# Designing a nanobody against an anti-sigma factor antagonist

A surface that mixes greasy side chains with small polar ones poses an awkward problem. A binder can gain by covering the leucines, but each serine or threonine that it strips of water may need a new hydrogen-bond partner. The site here, a group of helices and loops on an anti-sigma factor antagonist from Actinomycetota, offered that mixture along with a few charges.

The target sequence, which may be one domain of the protein: MRDTASKLDPTPVPPNVHSHLRVEVRSEPRATVLAVSGELDLASSPALEEALERVRESDPATLILDLRELVFIDSTGLSVLVKADQRARETGKRFGLVNGPSQVQRLLVLTGLTERLTMADTPEELLSGD

The starting nanobody (VHH): EVQLVESGGGLVQPGRSLTLSCAASGFTFSIIYMGWYRQAPGKQRELVAAILDDITNYADSVKGRFTISRDNAKNSIYLQMNSLRPEDTALYYCAARALGSSKTYWGQGTQVTVSS

In silico complex, binder last:
């Protein structure tokens, strides 16, 4: 195995750059669903965190994060998912994810998150199980 | 240059304990993920234990026997392995990811052999 560190210095990114991530919130009878599309990374993670905070105000018993349209996730994005799961565990709520494309799933497997997170291929599967 | 250096492997008898160490250097951003993986001959590399931010995660096969810990000041993690079994025999790798990075960095591995 051979890895190299990035040689690029980070360029400062202006605040409020959201052009590559969209979060759509749907309140349904059995769950609140956040559908995430685009790229979830250092620059865009605050947008998802903000959406999760707004959903927390309604305190849903079941929260579903739909990753089917997510094309990229980095370590910052993973941290957001883990924190959402931990919050649900601490408050006795259900939290589940709909599986994304293979490049996203490979990172979840590599980091062991598929063994921690509740995941399924469709929202209906998450709601049909216990 | 980014480096991960494992140490602490060796030959031990079943039921004994061993502590692995991994030190990270050369990162320019905070390390938010560190983990231990292992690979036995003919098997795929598997996660053993990891810390993402301050949340720990363990493979089911090691829960209750292994403990991961981190010293943020030294960018180091440790794996305390208790009640070792022959099936824990493997090359143990350290891995790390920095804030905002899409890249996983790997160490060279340290061998753990559990045998009578």
């Amino acid at each position: 195995m051979r890895d190299t560190a990035s040689k690029l210095d980070p360029t400062p990114v202006p605040p409020n750059v959201h052009s590559h991530l969209r979060v759509e919130v749907r309140s349904e009878p059995r769950a609140t669903v956040l559908a995430v599309s685009g790229e979830l990374d250092l620059a865009s993670s605050p947008a998802l965190e903000e959406a999760l905070e707004r959903v927390r105000e309604s305190d849903p018993a079941t929260l579903i994060l739909d990753l089917r349209e997510l094309v990229f996730i980095d370590s910052t994005g993973l941290s957001v998912l883990v924190k959402a799961d931990q919050r649900a565990r601490e408050t006795g709520k259900r939290f589940g994810l709909v599986n994304g494309p293979s490049q996203v799933q490979r990172l979840l497997v590599l980091t062991g998150l598929t063994e921690r997170l509740t995941m399924a291929d469709t929202p209906e599967e998450l709601l049909s199980g216990d | 240059e980014v480096q991960l250096v494992e140490s602490g492997g060796g030959l031990v008898q079943p039921g004994r304990s061993l502590t692995l160490s991994c030190a990270a250097s050369g990162f320019t951003f905070s390390i938010i993920y560190m983990g231990w993986y292992r690979q036995a001959p003919g098997k795929q590399r598997e996660l053993v234990a990891a810390i993402l931010d301050d949340i720990t995660n363990y493979a089911d096969s090691v829960k209750g026997r292994f403990t991961i810990s981190r010293d943020n000041a030294k960018n180091s993690i440790y794996l305390q392995m208790n009640s070792l079994r022959p099936e824990d025999t493997a090359l143990y790798y350290c891995a790390a990811r920095a804030l905002g990075s899409s890249k996983t960095y790997w160490g060279q591995g340290t061998q753990v052999t559990v045998s009578s």

All structures and changes in binding described here were computed, and none was measured. Residues are numbered sequentially along each chain, without an antibody numbering scheme.

In the starting model, all three binding loops reached the target. CDR1 lay against target Ser75 and Thr111, CDR2 covered the helix around target Ser79 and Val82, and the CDR3 backbone hydrogen-bonded to target Ser75 and Thr76. The framework also leaned on target Leu110. A script chose swaps in the nanobody, and each mutant was built on and compared with the baseline, meaning the best design up to that point.

1. As for Ser101→Lys with Tyr105→Trp, the nanobody was predicted to bind far worse. Its Ser101 had shared a backbone-to-backbone hydrogen bond with target Ser75, while Tyr105 had no consistent contact. The mutant could not be placed reliably on the target. Lysine offers the same backbone groups as serine, so added bulk or charge may have disturbed the loop, but either swap could have been responsible. The starting design remained the baseline.

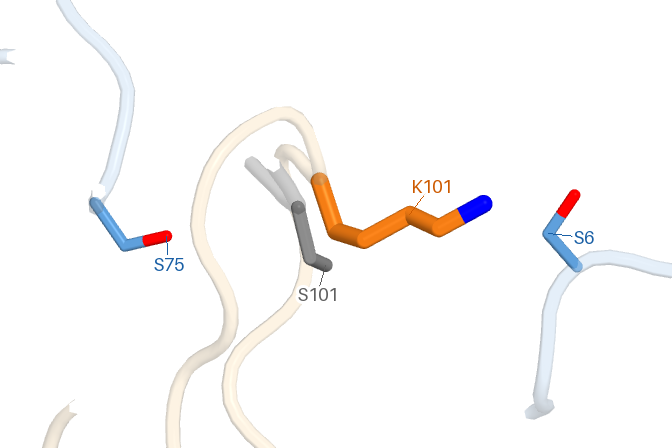
Ser101→Lys overlaid on the earlier pose, with the old side chain in gray, the new one in orange and target Ser6 and Ser75 in blue. Here and below, any dashes link polar atoms that lie close in one sampled model; some don't hold up in repeat predictions, and the text doesn't count them.

2. Following Tyr33→Phe and Asn57→Val, the modelled complex was less stable. Binder Tyr33 had rested against target Thr111, and binder Asn57 had hydrogen-bonded to the backbone of target Gly112. Valine's side chain cannot make that bond, which was one plausible cost. With no dependable structure and both swaps made together, the cause stayed open, and the pair was dropped.

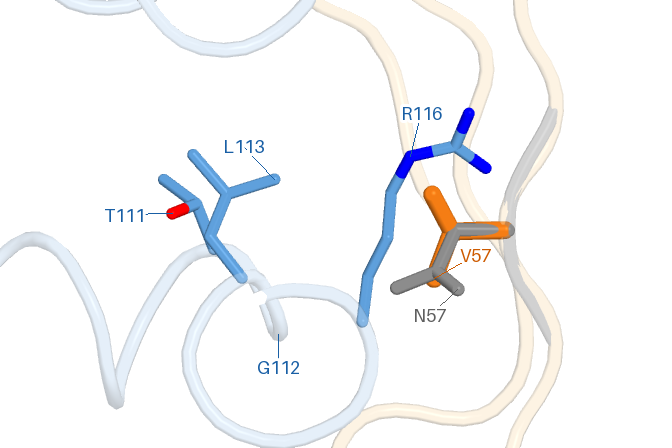
Asn57→Val overlaid on the earlier pose, beside target Thr111, Gly112, Leu113 and Arg116.

3. Leu52→Asp against the baseline: weaker predicted binding. This CDR2 leucine had nestled against target Leu78, Ser79 and Val82, and no clear binding arrangement emerged with aspartate. A carboxylate is costly to pull out of water, and this largely nonpolar patch probably offered little in return. Leucine stayed.

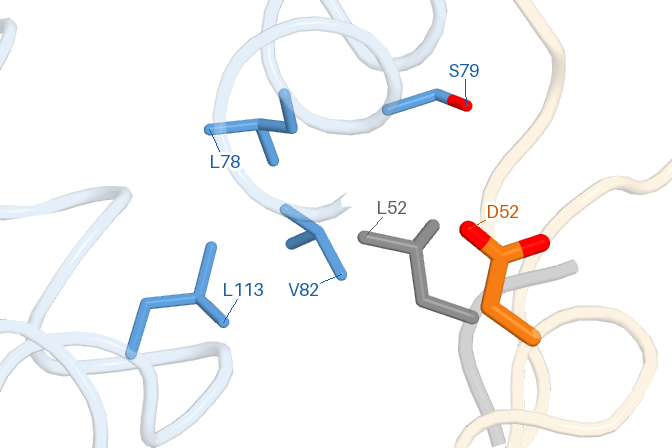
Leu52→Asp overlaid on the earlier pose, among target Leu78, Ser79, Val82 and Leu113.

4. With Thr56→Pro, the nanobody ended up binding better in the prediction. Both the old and new CDR2 residues only grazed target Arg116, but binder Leu52 gained a contact with target Leu113. Proline restricts the backbone, so it may have helped by holding the loop in a shape that seated the leucine more fully. This mutant became the baseline.

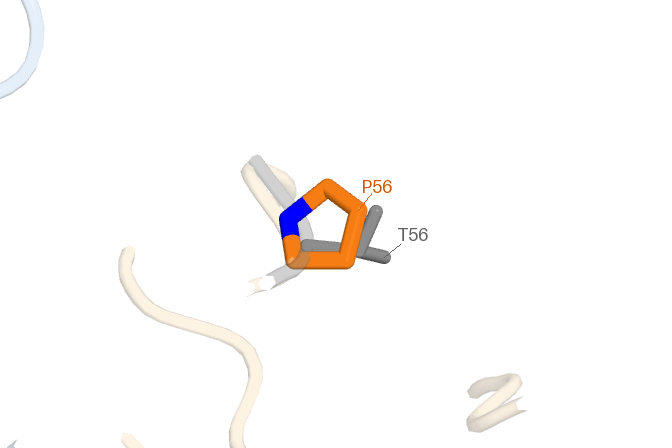
A close-up of Thr56→Pro in the nanobody.

5. Following Asp53→Asn and Leu99→Val, the complex was predicted to be far less stable. In CDR2, Asp53 had made a hydrogen bond to target Ser79 and a salt bridge to target Lys83, while Leu99 in CDR3 had touched target Leu42. The mutant's position on the target was uncertain. Neutral asparagine cannot form a salt bridge and valine has less reach than leucine, so both swaps were suspects. Neither was kept.

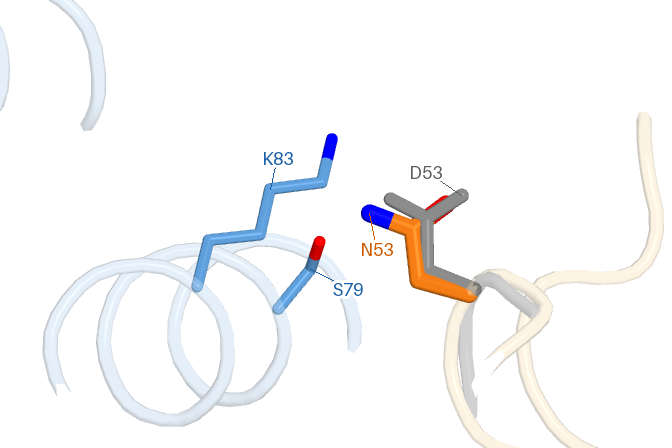
Asp53→Asn overlaid on the earlier pose, with target Ser79 and Lys83.

6. Tyr58→Arg plus Gly100→Ser, compared with the baseline: weaker computed binding. Binder position 58 only brushed target Glu115 with either side chain. The backbone of binder Gly100 had hydrogen-bonded to target Ser75 and Thr76, whereas serine kept only the Thr76 bond and added contact with target Leu42. Neighbouring Ser101 also lost its bond to the backbone of target Ser75. The loop may have needed glycine's flexibility, although that swap was not tested alone. The baseline stood.

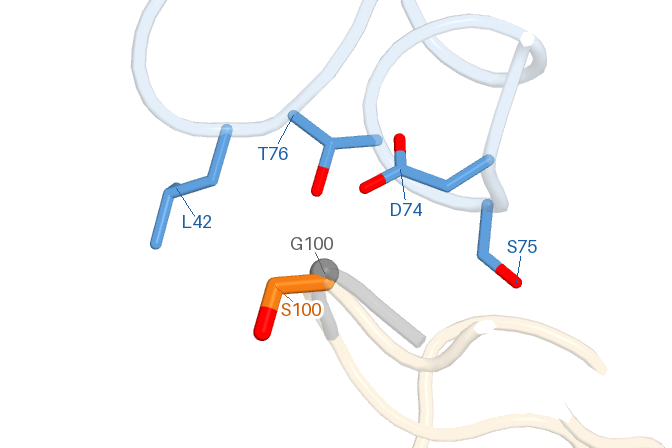
Gly100→Ser beside target Leu42, Asp74, Ser75 and Thr76.

7. As for Asp53→Gln with Ser101→Asn, predicted binding ended up far worse. Binder Asp53 had engaged target Ser79 and Lys83, and the backbone of binder Ser101 had bonded to target Ser75. No trustworthy contacts could be read from the mutant. Glutamine removed the charge facing the lysine, a likely penalty, though asparagine could also have unsettled CDR3. Both swaps were discarded.

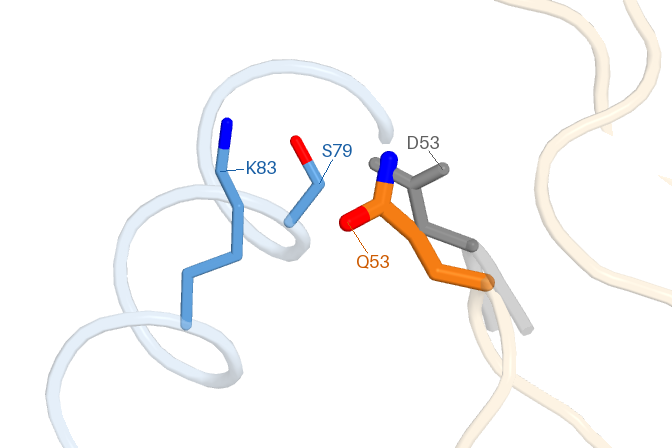
Asp53→Gln with target Ser79 and Lys83.

8. Following Leu99→Lys, the computed complex was much less stable. The binder's leucine had lain against target Leu42, and the lysine version found no convincing fit. Bringing a charge near that nonpolar contact may have been costly with the surrounding loops as they then stood. The baseline did not change.

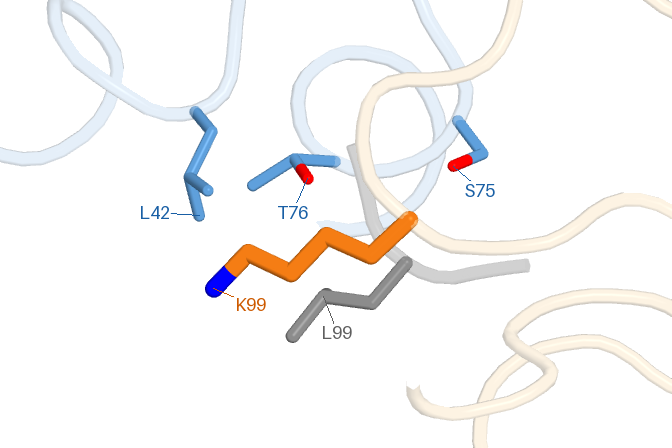
Leu99→Lys overlaid on the earlier pose, near target Leu42, Ser75 and Thr76.

9. Pro56→Leu and Arg97→Tyr versus the baseline: far weaker in the prediction. Binder Pro56 had skimmed target Arg116, and binder Arg97 had leaned on target Leu107. The new interface could not be modelled with confidence. Losing proline's restraint might have loosened CDR2, or a rigid aromatic ring might have fitted poorly in CDR3. Neither swap went forward.

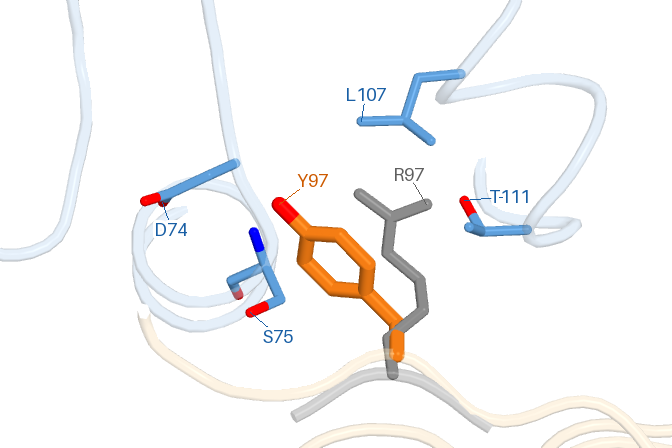
Arg97→Tyr overlaid on the earlier pose, with target Asp74, Ser75, Leu107 and Thr111.

10. With Tyr33→Phe and Arg97→Ile, the nanobody was predicted to bind far better. Phenylalanine kept tyrosine's contact with target Thr111. Isoleucine only lightly touched target Ser75, Leu107 and Thr111, where arginine had pressed against Leu107. The new contacts appeared elsewhere: the backbone of binder Pro56 hydrogen-bonded to target Arg116, and binder Thr104 settled against target Leu110. Shedding a hydroxyl and a charge may have made this face easier to bury, but the credit could not be divided. Both swaps entered the baseline, including the phenylalanine that had been dropped along with Asn57→Val.

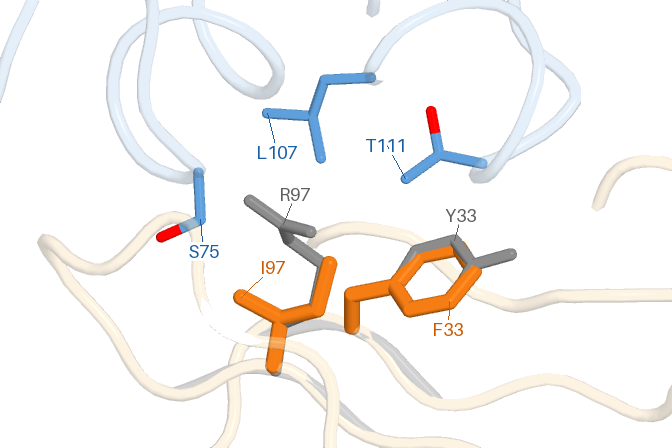
Arg97→Ile and Tyr33→Phe, with the two binders superimposed beside target Ser75, Leu107 and Thr111.

11. Following Ile32→Leu and Leu99→Lys, the modelled complex was more stable. Binder position 32 stayed against target Ser75, and binder Ile97 now packed there too. In this baseline Leu99 had only glanced off target Ser75 and Thr76, whereas lysine reached target Leu42, perhaps using its long hydrocarbon stem. The same lysine swap had fared badly in mutant 8, when leucine still had its own Leu42 contact to lose. The altered background, the accompanying Leu32 or both could explain the difference. The pair was carried forward.

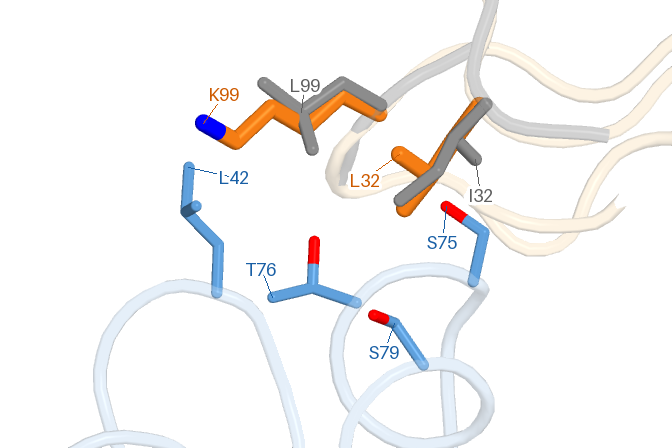
Ile32→Leu and Leu99→Lys with target Leu42, Ser75, Thr76 and Ser79.

12. As for Phe33→Asn with Gly100→Ser, the nanobody was expected to bind far worse. Its Phe33 had covered target Thr111, and its Gly100 backbone had bonded to target Ser75 and Thr76. The mutant had no well-defined placement. Serine at position 100 had now appeared in another losing pair, but trading an aromatic ring for a small amide could have mattered as much. The baseline was retained.

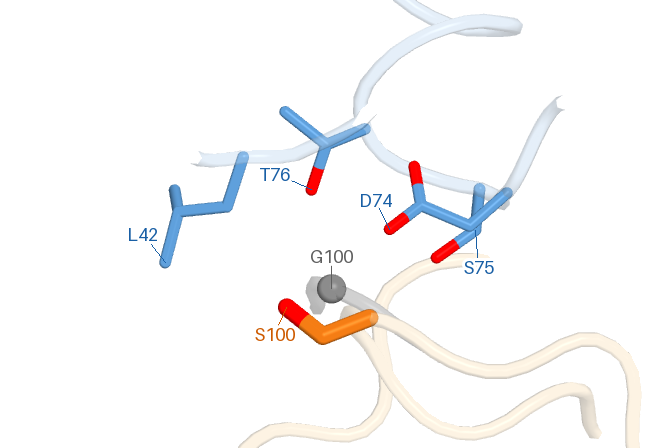
Gly100→Ser with target Leu42, Asp74, Ser75 and Thr76.

13. After Leu32→Phe and Ile97→Arg, the predicted complex was far less stable. Both of the binder's outgoing side chains had sat against target Ser75, and where their replacements would lie was unclear. A ring and a long, charged side chain may have crowded that small residue, although arginine had been accommodated in earlier designs. Both swaps were set aside.

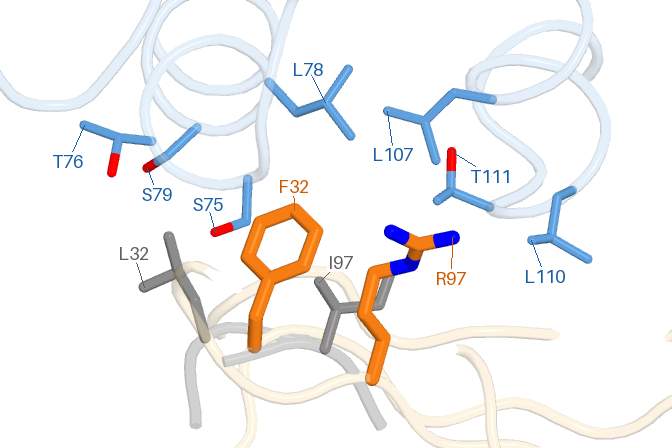
Leu32→Phe and Ile97→Arg near target residues including Ser75, Thr76, Leu107 and Thr111.

14. Asp53→Tyr and Ala98→Asn against the baseline: weaker modelled binding. Tyrosine still touched target Lys83 but gave up aspartate's salt bridge and its hydrogen bond to target Ser79. Binder position 98 kept its backbone bond to target Ser75. Elsewhere, binder Leu32 gained contact with target Thr76, and binder Ile55 lost contact with target Lys83. The missing polar interactions seemed the likeliest cause, without ruling out a cost from Asn98. Neither swap was adopted.

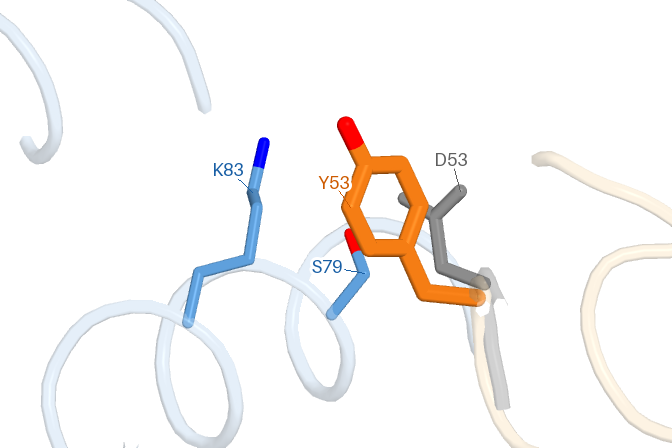
Asp53→Tyr beside target Ser79 and Lys83.

15. With Gly100→Ser and Ser102→Arg, computed binding ended up far worse. Binder Gly100 had supplied backbone bonds to target Ser75 and Thr76, and binder Ser102 had fitted against target Phe72 and Asp74. Arginine might look like a natural partner for that aspartate, but there was no reliable structure to support a salt bridge. One or both larger residues may have been too much for this close-fitting stretch of CDR3. The baseline held.

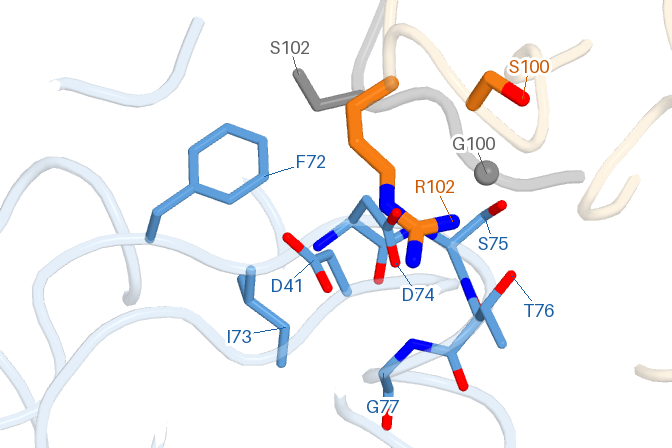
Ser102→Arg and Gly100→Ser overlaid on the earlier pose, near target residues including Phe72, Asp74, Ser75 and Thr76.

16. Following Phe33→Thr, the complex was predicted to be much less stable. Threonine still touched target Thr111, and binder Asn57 gained packing against target Gly112. However, binder Asp53 lost its close fit against target Ser79 and Lys83 along with its salt bridge, and binder Asp60 came near the similarly charged target Glu115. This single swap suggested that the ring helped position the wider interface. Phenylalanine stayed.

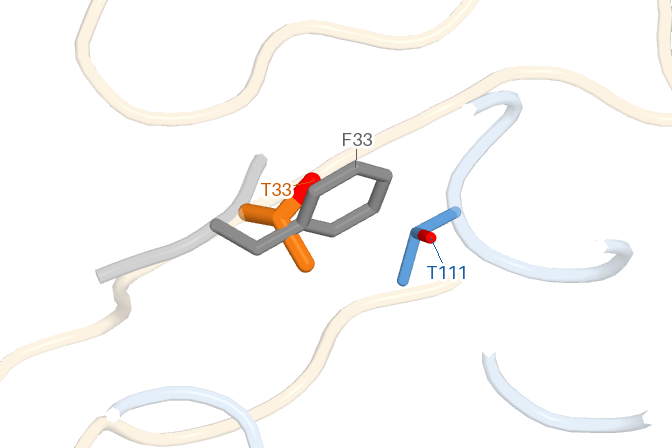
Phe33→Thr beside target Thr111.

17. Leu32→Gln versus the baseline: weaker predicted binding. Glutamine preserved leucine's contact with target Ser75 and added hydrogen bonds to Ser75 and Thr76, including the latter's backbone. Meanwhile, binder Asp53 no longer sat snugly against target Ser79 and Lys83. The new bonds may not have repaid the cost of taking an amide out of water and loosening the fit nearby. Leucine was kept.

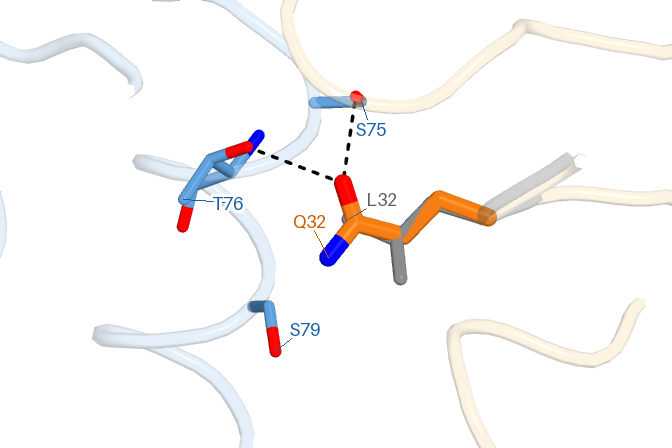
Leu32→Gln with target Ser75, Thr76 and Ser79.

The best design overall was mutant 11, which carried Ile32→Leu, Tyr33→Phe, Thr56→Pro, Arg97→Ile and Leu99→Lys. It was predicted to bind far better than the starting nanobody, and its interface was modelled with confidence.

Its sequence: EVQLVESGGGLVQPGRSLTLSCAASGFTFSILFMGWYRQAPGKQRELVAAILDDIPNYADSVKGRFTISRDNAKNSIYLQMNSLRPEDTALYYCAAIAKGSSKTYWGQGTQVTVSS

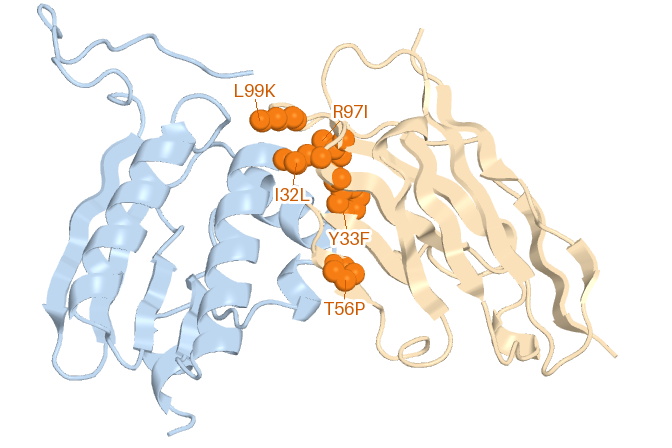
The whole final complex, with the target in pale blue, the binder in pale orange and the side chains that differ from the start as orange spheres.

For this target, the predictions favored nonpolar side chains around a few well-placed polar contacts. In CDR2, that meant leucine at position 52 against target Leu78, Val82 and Leu113, with aspartate at 53 to meet target Ser79 and Lys83. Proline suited position 56, and Asn57 supplied a bond to the backbone of target Gly112. In CDR1, the preference was for an aliphatic side chain at 32 beside target Ser75 and an aromatic ring at 33 over target Thr111.

In CDR3, the favored design had isoleucine at 97 and small residues at 98 and 100 to 102, with Ala98, Gly100 and Ser101 using their backbones to bond to the target's Ser75 and Thr76 region. The case for these residues was less direct, since they were only changed in paired swaps, and lysine at 99 was acceptable only in the later setting. Framework Tyr37 and Trp106, which were never varied, covered target Leu110.

The predictions argued against putting aspartate on the greasy patch at binder position 52 or shrinking the ring at 33 and, more tentatively, against removing the charge at 53 or enlarging Gly100. They also gave no reward for extra hydrogen bonds at position 32 when these came with a poorer fit elsewhere.